Target, a DUF4174 domain-containing protein from Psychromonas: MLKIEAKYFKYITLVMSFLLSTFVYSDQEELLNIEQLLWENRIILIYLSNEDNGDDIENKRLLTKYKAQINERELIWFIIKESEIMTNYPNKLSNEFISNTKNRFPIERNKVLLIGKDGGIKAKGAELNLNFIFEEVDSMPMRQQEIKNSIE

Starting minibinder: MAERAGFVREFVLDDPMLRAYAARLRELGFETPREELERVLRELTADGRDPPPPEVVIERLAR

Modelled complex:
């Protein structure tokens, strides 16, 4: 029989409640659409054709180089080709994710979109510009409050 | 061919964004007519700034 000292019982309850919450989120196996990330993440959408090999290499280089700054701002990125997708999202994407995303954010001349936590487009351009994106995110009242609420 | 590389700031208060705010406010226990939410969000973004957190929007609507 396991013996648990009374002073640890409340921590076990807190840990169990936290684990239950994370299990619920972790058991949400597939991201169906970007709307499931509202109020949690900002999003970078990058639309590429299969012929954009140079841009693909450069985008991956930049997204790897600035991983810490991306994570600090709660940015999830998606590189979407015709039938392929790459992302820093930690869980699986549904088979419908690409089509759902293209329906919500149709491909236009500007292939790169910054999407806020409210699901709105905040910036767009023809190619990835992380310095612009970081400055834009940092100017947002919601980001400024996040910085104020945390110590970095 | 070198494309004109650039990122431009764009903010459009559109219907999906208004629905996202309405749903979030409802989750936080605050219901409001769509017209009032849009009016307040347009006021809070009139200078081109991104909207404030939902809790600030609720505070403004509750006046």
């Amino acid at each position: 029989m396991l013996k648990i000292e009374a002073k640890y019982f409340k921590y076990i309850t807190l840990v169990m409640s936290f684990l239950l919450s994370t299990f619920v989120y972790s058991d949400q196996e597939e991201l169906l659409n970007i709307e499931q990330l509202l109020w949690e993440n900002r999003i970078i959408l990058i639309y590429l054709s299969n012929e954009d090999n140079g841009d693909d290499i450069e985008n991956k280089r930049l997204l790897t180089k600035y991983k810490a700054q991306i994570n600090e701002r709660e940015l999830i990125w998606f590189i979407i080709k015709e039938s392929e997708i790459m992302t820093n999202y930690p869980n699986k994407l549904s088979n419908e994710f690409i089509s759902n995303t293209k329906n919500r954010f149709p491909i236009e001349r500007n292939k790169v979109l910054l999407i806020g936590k409210d699901g709105g487009i905040k910036a767009k351009g023809a190619e990835l510009n992380l310095n612009f994106i970081f400055e834009e995110v940092d100017s947002m009242p919601m980001r400024q409050q996040e910085i104020k609420n945390s110590i970095e | 061919m070198a494309e004109r590389a650039g990122f431009v700031r764009e903010f459009v208060l559109d219907d999906p964004m208004l629905r996202a705010y309405a749903a979030r406010l409802r989750e936080l226990g605050f219901e409001t007519p769509r017209e009032e939410l849009e009016r307040v969000l347009r006021e809070l973004t009139a200078d081109g700034r991104d909207p404030p957190p939902p809790e600030v929007v609720i505070e403004r609507l509750a006046r």

None of these binders was made or assayed; all structures and binding effects are computed predictions.

## Candidate 1: Asp50Ser

For the Asp50Ser variant, predicted affinity fell relative to the starting design, which remained the running best. In a binder loop, Asp50 had formed a salt bridge with target Lys122 and rested against Met140, despite lying near the like-charged Asp118. Serine kept only the Met140 contact, suggesting that the salt bridge outweighed any repulsion.

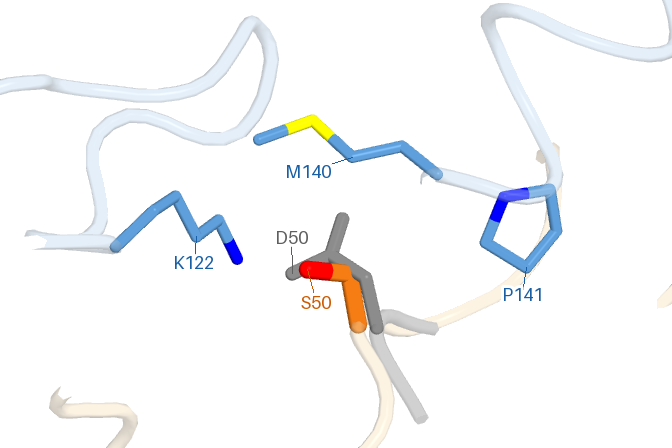
Asp50Ser, with the old side chain in gray, the new one in orange and target Lys122, Met140 and Pro141 in blue. Only one of the repeated predictions is pictured each time, with dashes for its possible hydrogen bonds; only those that persist from model to model count as bonds in the text.

## Candidate 2: Met17Ala

When Met17Ala was made, predicted binding went down sharply. Met17, in the binder's first helix, had lain against target Asp118 and Gly120, whereas alanine made no lasting contact. A methyl group was probably too short to reach this surface.

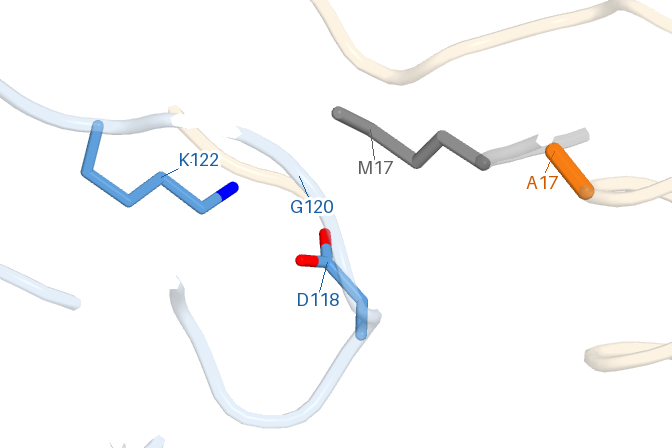
Met17Ala, with target Asp118, Gly120 and Lys122.

## Candidate 3: Pro51Ala

Benchmarked against the running best, the Pro51Ala variant ranked far lower for predicted binding. This binder loop proline had only grazed target Asp118, Lys122, Pro141 and Met142, yet the variant could not be placed reliably on the target. Such light contacts did not explain the loss; the rigid ring may have held the loop in shape.

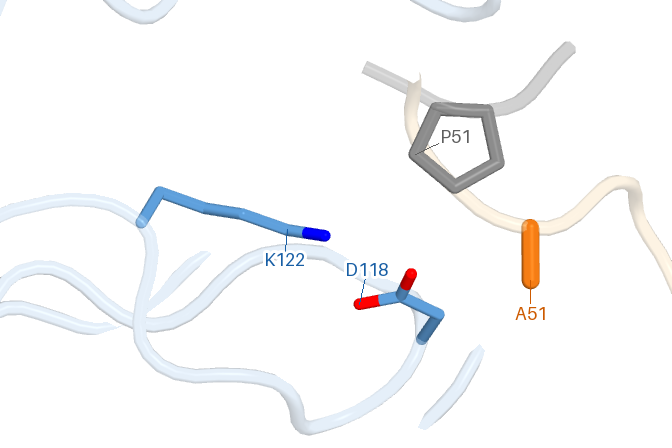
Pro51Ala, with target Asp118 and Lys122.

## Candidate 4: Arg9Glu

Within the binder, the Arg9Glu edit greatly decreased predicted affinity. Loop residue Arg9 had leaned on target Glu136 and formed a salt bridge with it. The variant had no well-defined bound position, plausibly because reversing the charge turned attraction into repulsion.

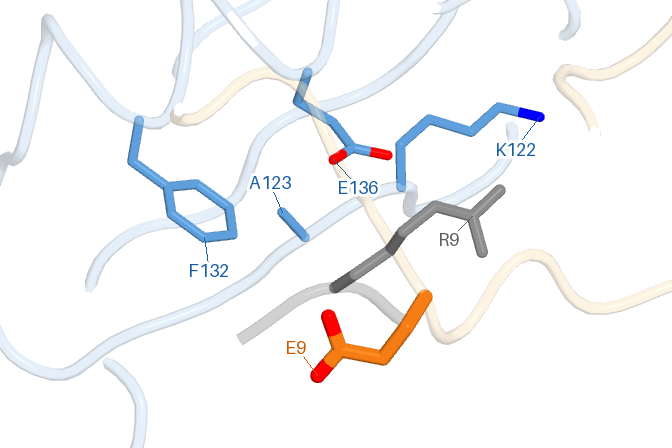
Arg9Glu laid onto the earlier design's pose, with target Lys122, Phe132 and Glu136.

## Candidate 5: Pro51Lys

For the Pro51Lys variant, modelled affinity fell far below that of the running best. Proline's glancing contacts, including those with target Asp118 and Lys122, gave way to an uncertain binding arrangement. Since a small neutral residue and a long cationic one both fared poorly here, loss of proline's backbone constraint was a likely common cause.

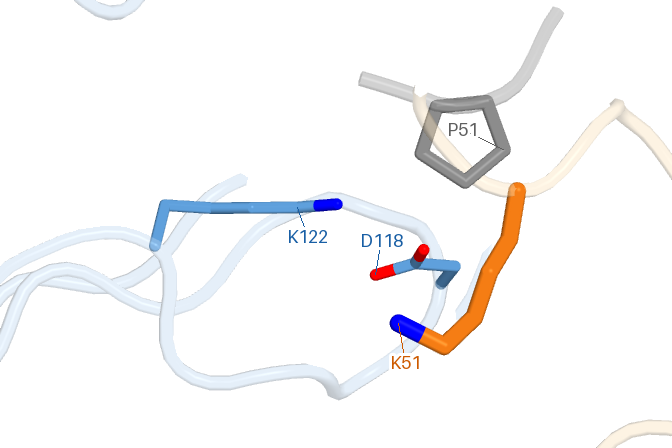
Pro51Lys, with target Asp118 and Lys122.

## Candidate 6: Phe7Leu, Arg9Tyr, Met17His

When Phe7Leu, Arg9Tyr and Met17His were made together, predicted binding went down steeply. Binder loop residue Phe7 had nestled among target Val112, Ala123, Lys124, Gly125, Asn129, Phe132 and Ile133, and leucine retained all but Ala123. Tyr9 lost the salt bridge to target Glu136 and merely brushed the surface. His17 gained a hydrogen bond to target Asp118 but no longer reached Gly120. The missing salt bridge may have mattered, although the edits' effects could not be separated.

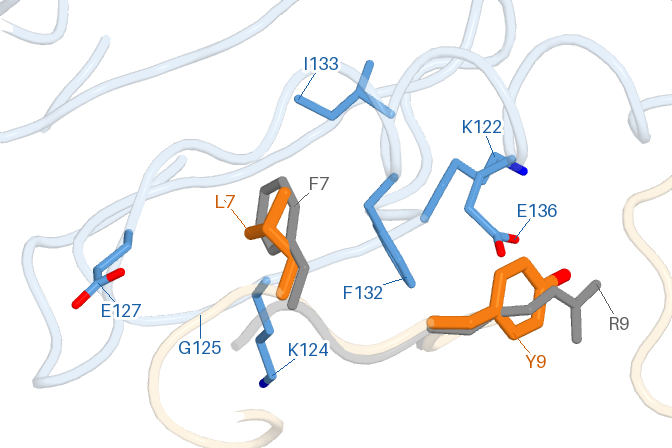
Phe7Leu and Arg9Tyr, with target Lys124, Gly125, Phe132, Ile133 and Glu136.

## Candidate 7: Glu10Gln

Compared with the running best, the Glu10Gln variant ranked much lower for computed binding. Binder loop residue Glu10 had shared a backbone hydrogen bond with target Lys122, while its side chain lay along Lys124 in a salt bridge. No dependable complex emerged for the variant. Glutamine is similar in size but neutral, which pointed to the charge as the important feature.

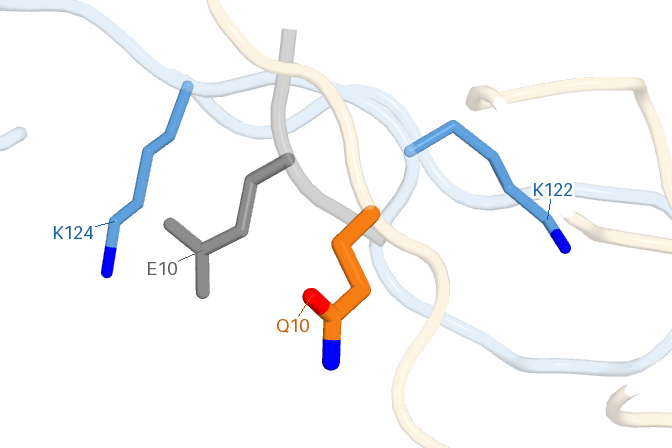
Glu10Gln laid onto the earlier design's pose, with target Lys122 and Lys124.

## Candidate 8: Phe7Trp, Tyr21Ala, Pro54Asp

Together, Phe7Trp, Tyr21Ala and Pro54Asp greatly decreased the binder's predicted affinity and left its placement unresolved. Tyr21 in the binder's first helix and Pro54 in its third had both rested on target Trp39, with Tyr21 also touching Asp118. Alanine and aspartate probably offered that indole ring less nonpolar surface, while Trp7 added bulk at the site beside target Val112 and Phe132. No single edit could be blamed.

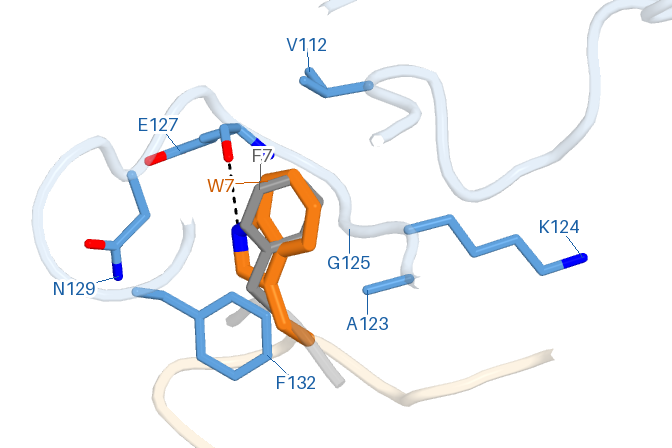
Phe7Trp, with target Val112, Ala123, Lys124, Asn129 and Phe132.

## Candidate 9: Phe7Asn, Arg9Trp, Arg24Tyr

For the variant with Phe7Asn, Arg9Trp and Arg24Tyr, expected affinity fell steeply, and no trustworthy bound structure was obtained. The edits put a small polar residue in Phe7's largely nonpolar site, removed the charge paired with target Glu136, and replaced a first-helix arginine that had lain against target Trp39. Any of these could have contributed.

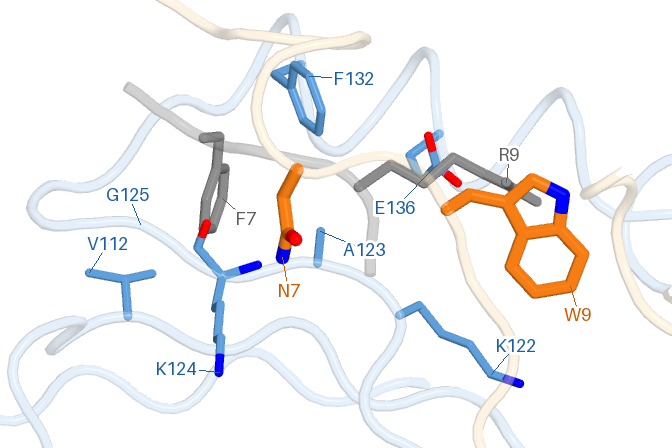
Phe7Asn and Arg9Trp laid onto the earlier design's pose, with target Val112, Lys124, Phe132 and Glu136.

## Candidate 10: Arg4Glu, Ala5Gln, Arg9Tyr

When Arg4Glu, Ala5Gln and Arg9Tyr were introduced into the binder's N-terminal loop, predicted binding went down sharply. Arg4 had lacked a steady partner, Ala5 had touched target Glu127, and Arg9 had paired with target Glu136. The variant's contacts could not be assigned with confidence. A more negative loop may have been a poor match for this acidic stretch of the target.

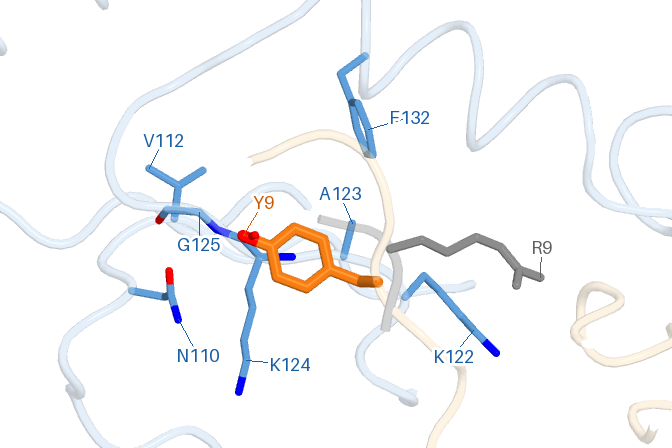
Arg9Tyr laid onto the earlier design's pose, with target Lys122, Ala123, Lys124 and Phe132.

## Candidate 11: Tyr21Ile

Against the running best, still the starting design, the Tyr21Ile variant ranked far lower for predicted binding. Binder Tyr21 had spanned target Trp39 and Asp118, whereas the variant found no convincing position. Hydrophobicity alone seemed insufficient, as isoleucine lacks tyrosine's reach, flat ring and hydroxyl.

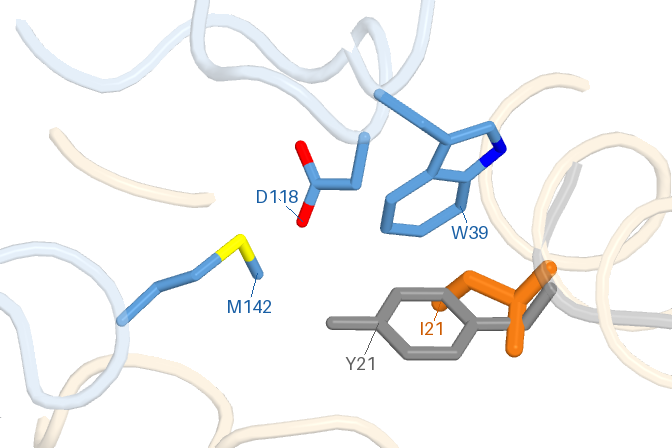
Tyr21Ile laid onto the earlier design's pose, with target Trp39, Asp118 and Met142.

## Candidate 12: Phe7Tyr

Within the binder, the Phe7Tyr edit increased predicted affinity, and this candidate became the running best. Tyrosine kept the ring's contacts apart from target Ile133 and added hydrogen bonds to the target backbone at Glu127 and Asn129. Its hydroxyl apparently satisfied polar groups bordering the site while preserving the aromatic fit. Nearby, binder Arg4 and Ala5 settled against target Phe132, and Arg4 gained a salt bridge with target Glu135, which may also have helped.

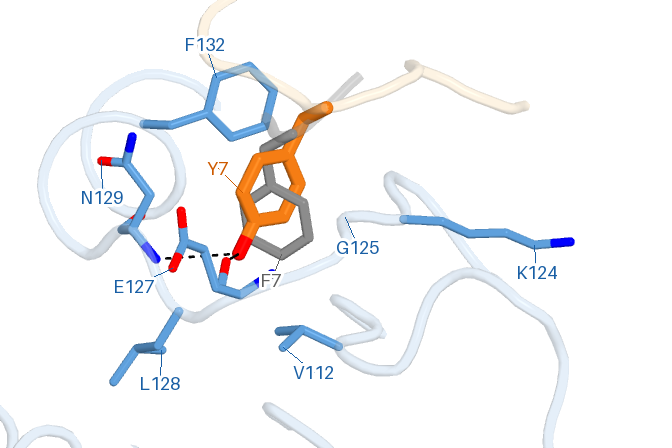
Phe7Tyr, with target Val112, Lys124, Glu127, Asn129 and Phe132.

## Candidate 13: Met17Leu, Arg49Leu, Pro52Gly

For the variant adding Met17Leu, Arg49Leu and Pro52Gly, predicted affinity rose, and all three edits were carried forward with Phe7Tyr. Leu17 touched target Asp118 as methionine had, a contact that alanine had lost. In the binder loop, position 49 still had no steady partner, and Gly52, like proline, only skimmed target Pro141 and Met142.

Elsewhere, binder Tyr21 gained a hydrogen bond to target Asp118, and binder Asp50 lost contact with target Met140. Contacts at the edited positions did not explain the gain, which may have reflected a subtle repositioning and could not be credited to one edit.

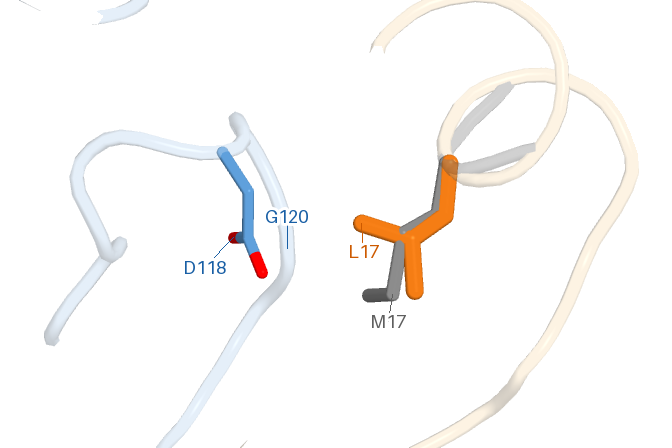
Met17Leu, with the old binder laid onto the new pose beside target Asp118 and Gly120.

## Candidate 14: Arg4Met, Ala5Ile, Tyr21Lys

When Arg4Met, Ala5Ile and Tyr21Lys were made in the running best, computed binding went down greatly, and the bound arrangement became uncertain. Binder Arg4 and Ala5 had rested on target Phe132, and methionine could not reproduce Arg4's salt bridge with Glu135. Lys21 might in principle have paired with target Asp118, but lacked the ring that had met Trp39. The result was consistent with the other Tyr21 replacements without isolating that position.

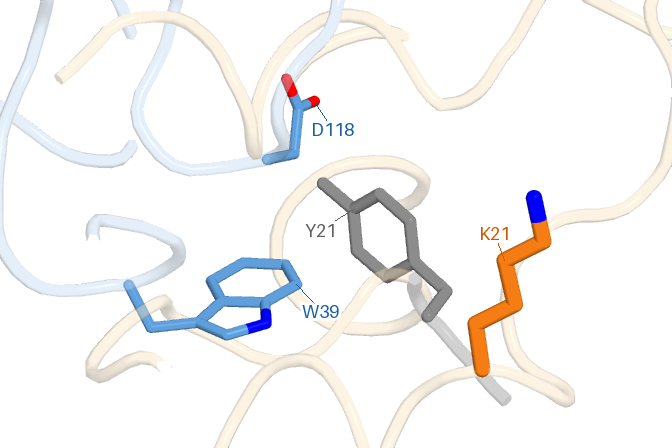
Tyr21Lys laid onto the earlier design's pose, with target Trp39 and Asp118.

## Candidate 15: Arg9Glu, Tyr21Val, Pro53Glu

Benchmarked against the running best, the variant with Arg9Glu, Tyr21Val and Pro53Glu ranked far lower for predicted binding and yielded no reliable complex. The charge reversal opposite target Glu136 had already been damaging alone. Valine could not supply Tyr21's hydrogen bond to target Asp118, and Glu53 put a charge where a loop proline had met the nonpolar target residues Pro141 and Met142. Both may have compounded the loss.

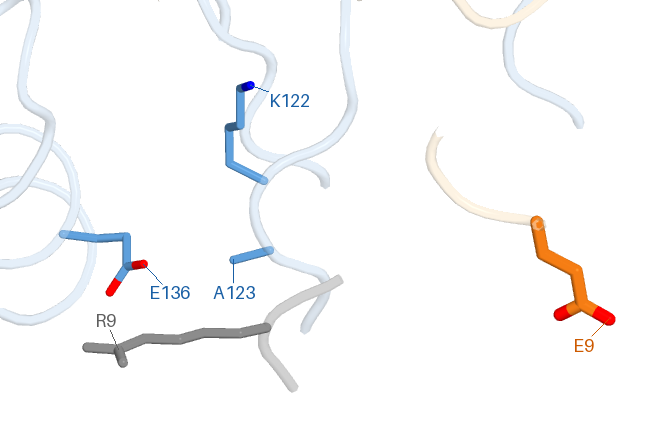
Arg9Glu laid onto the earlier design's pose, with target Lys122, Ala123 and Glu136.

## Candidate 16: Ala5Val, Tyr7Trp, Glu27Asp

Together, Ala5Val, Tyr7Trp and Glu27Asp decreased the binder's predicted affinity and were not kept. Val5 lost alanine's contact with target Phe132. Trp7 occupied the same site as tyrosine, reaching target Ile133 and retaining the hydrogen bond to the Glu127 backbone, but losing the one to Asn129. Position 27, in the first helix, made no consistent contact either way. The losses at positions 5 and 7 were the likelier causes.

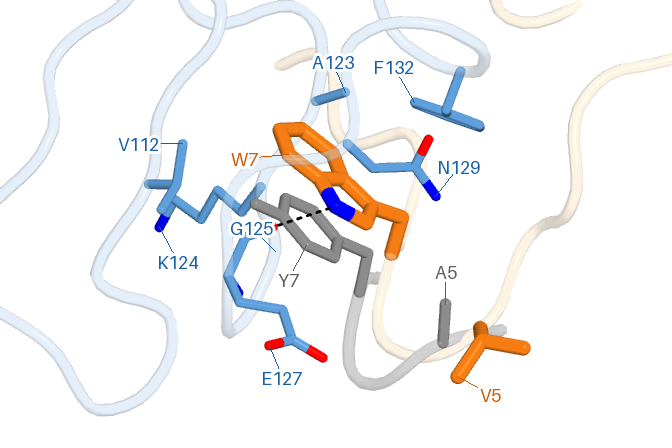
Tyr7Trp and Ala5Val, with target Val112, Glu127, Asn129 and Phe132.

## Overall best design

Candidate 13, carrying Phe7Tyr, Met17Leu, Arg49Leu and Pro52Gly, was the overall best. It ranked far above the starting design for predicted binding, with a confidently modelled interface.

Final sequence: MAERAGYVREFVLDDPLLRAYAARLRELGFETPREELERVLRELTADGLDPGPPEVVIERLAR

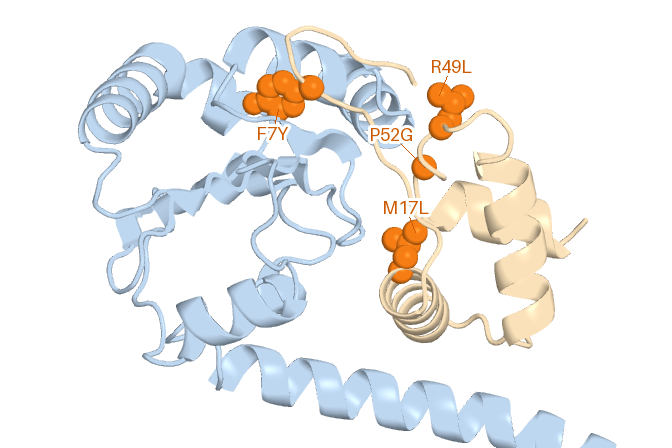
The final complex, with the target in pale blue, the binder in pale orange and side chains that differ from the start as orange spheres.

## What the predictions favored

In the binder's N-terminal loop, the predictions favored tyrosine at position 7, combining aromatic packing near target Val112 and Phe132 with hydrogen bonds to the target backbone. Binder Val8 and Glu10 paired backbone to backbone with target Lys124 and Lys122. Complementary charges accompanied them: binder Arg4 and Arg9 opposite target Glu135 and Glu136, and binder Glu10 and Asp50 opposite target Lys124 and Lys122.

Beside target Asp118, the predictions favored a nonpolar side chain with enough reach at position 17, such as leucine or methionine, and tyrosine at 21. Binder Tyr21, Arg24 and Pro54 met target Trp39, while binder Pro53 met Pro141 and Met142.

The edits to avoid, as modelled, were removing or reversing the charges at binder positions 9, 10 and 50, shortening residue 17 to alanine, removing the ring at 21, and replacing Pro51, which mattered despite its light contact with the target.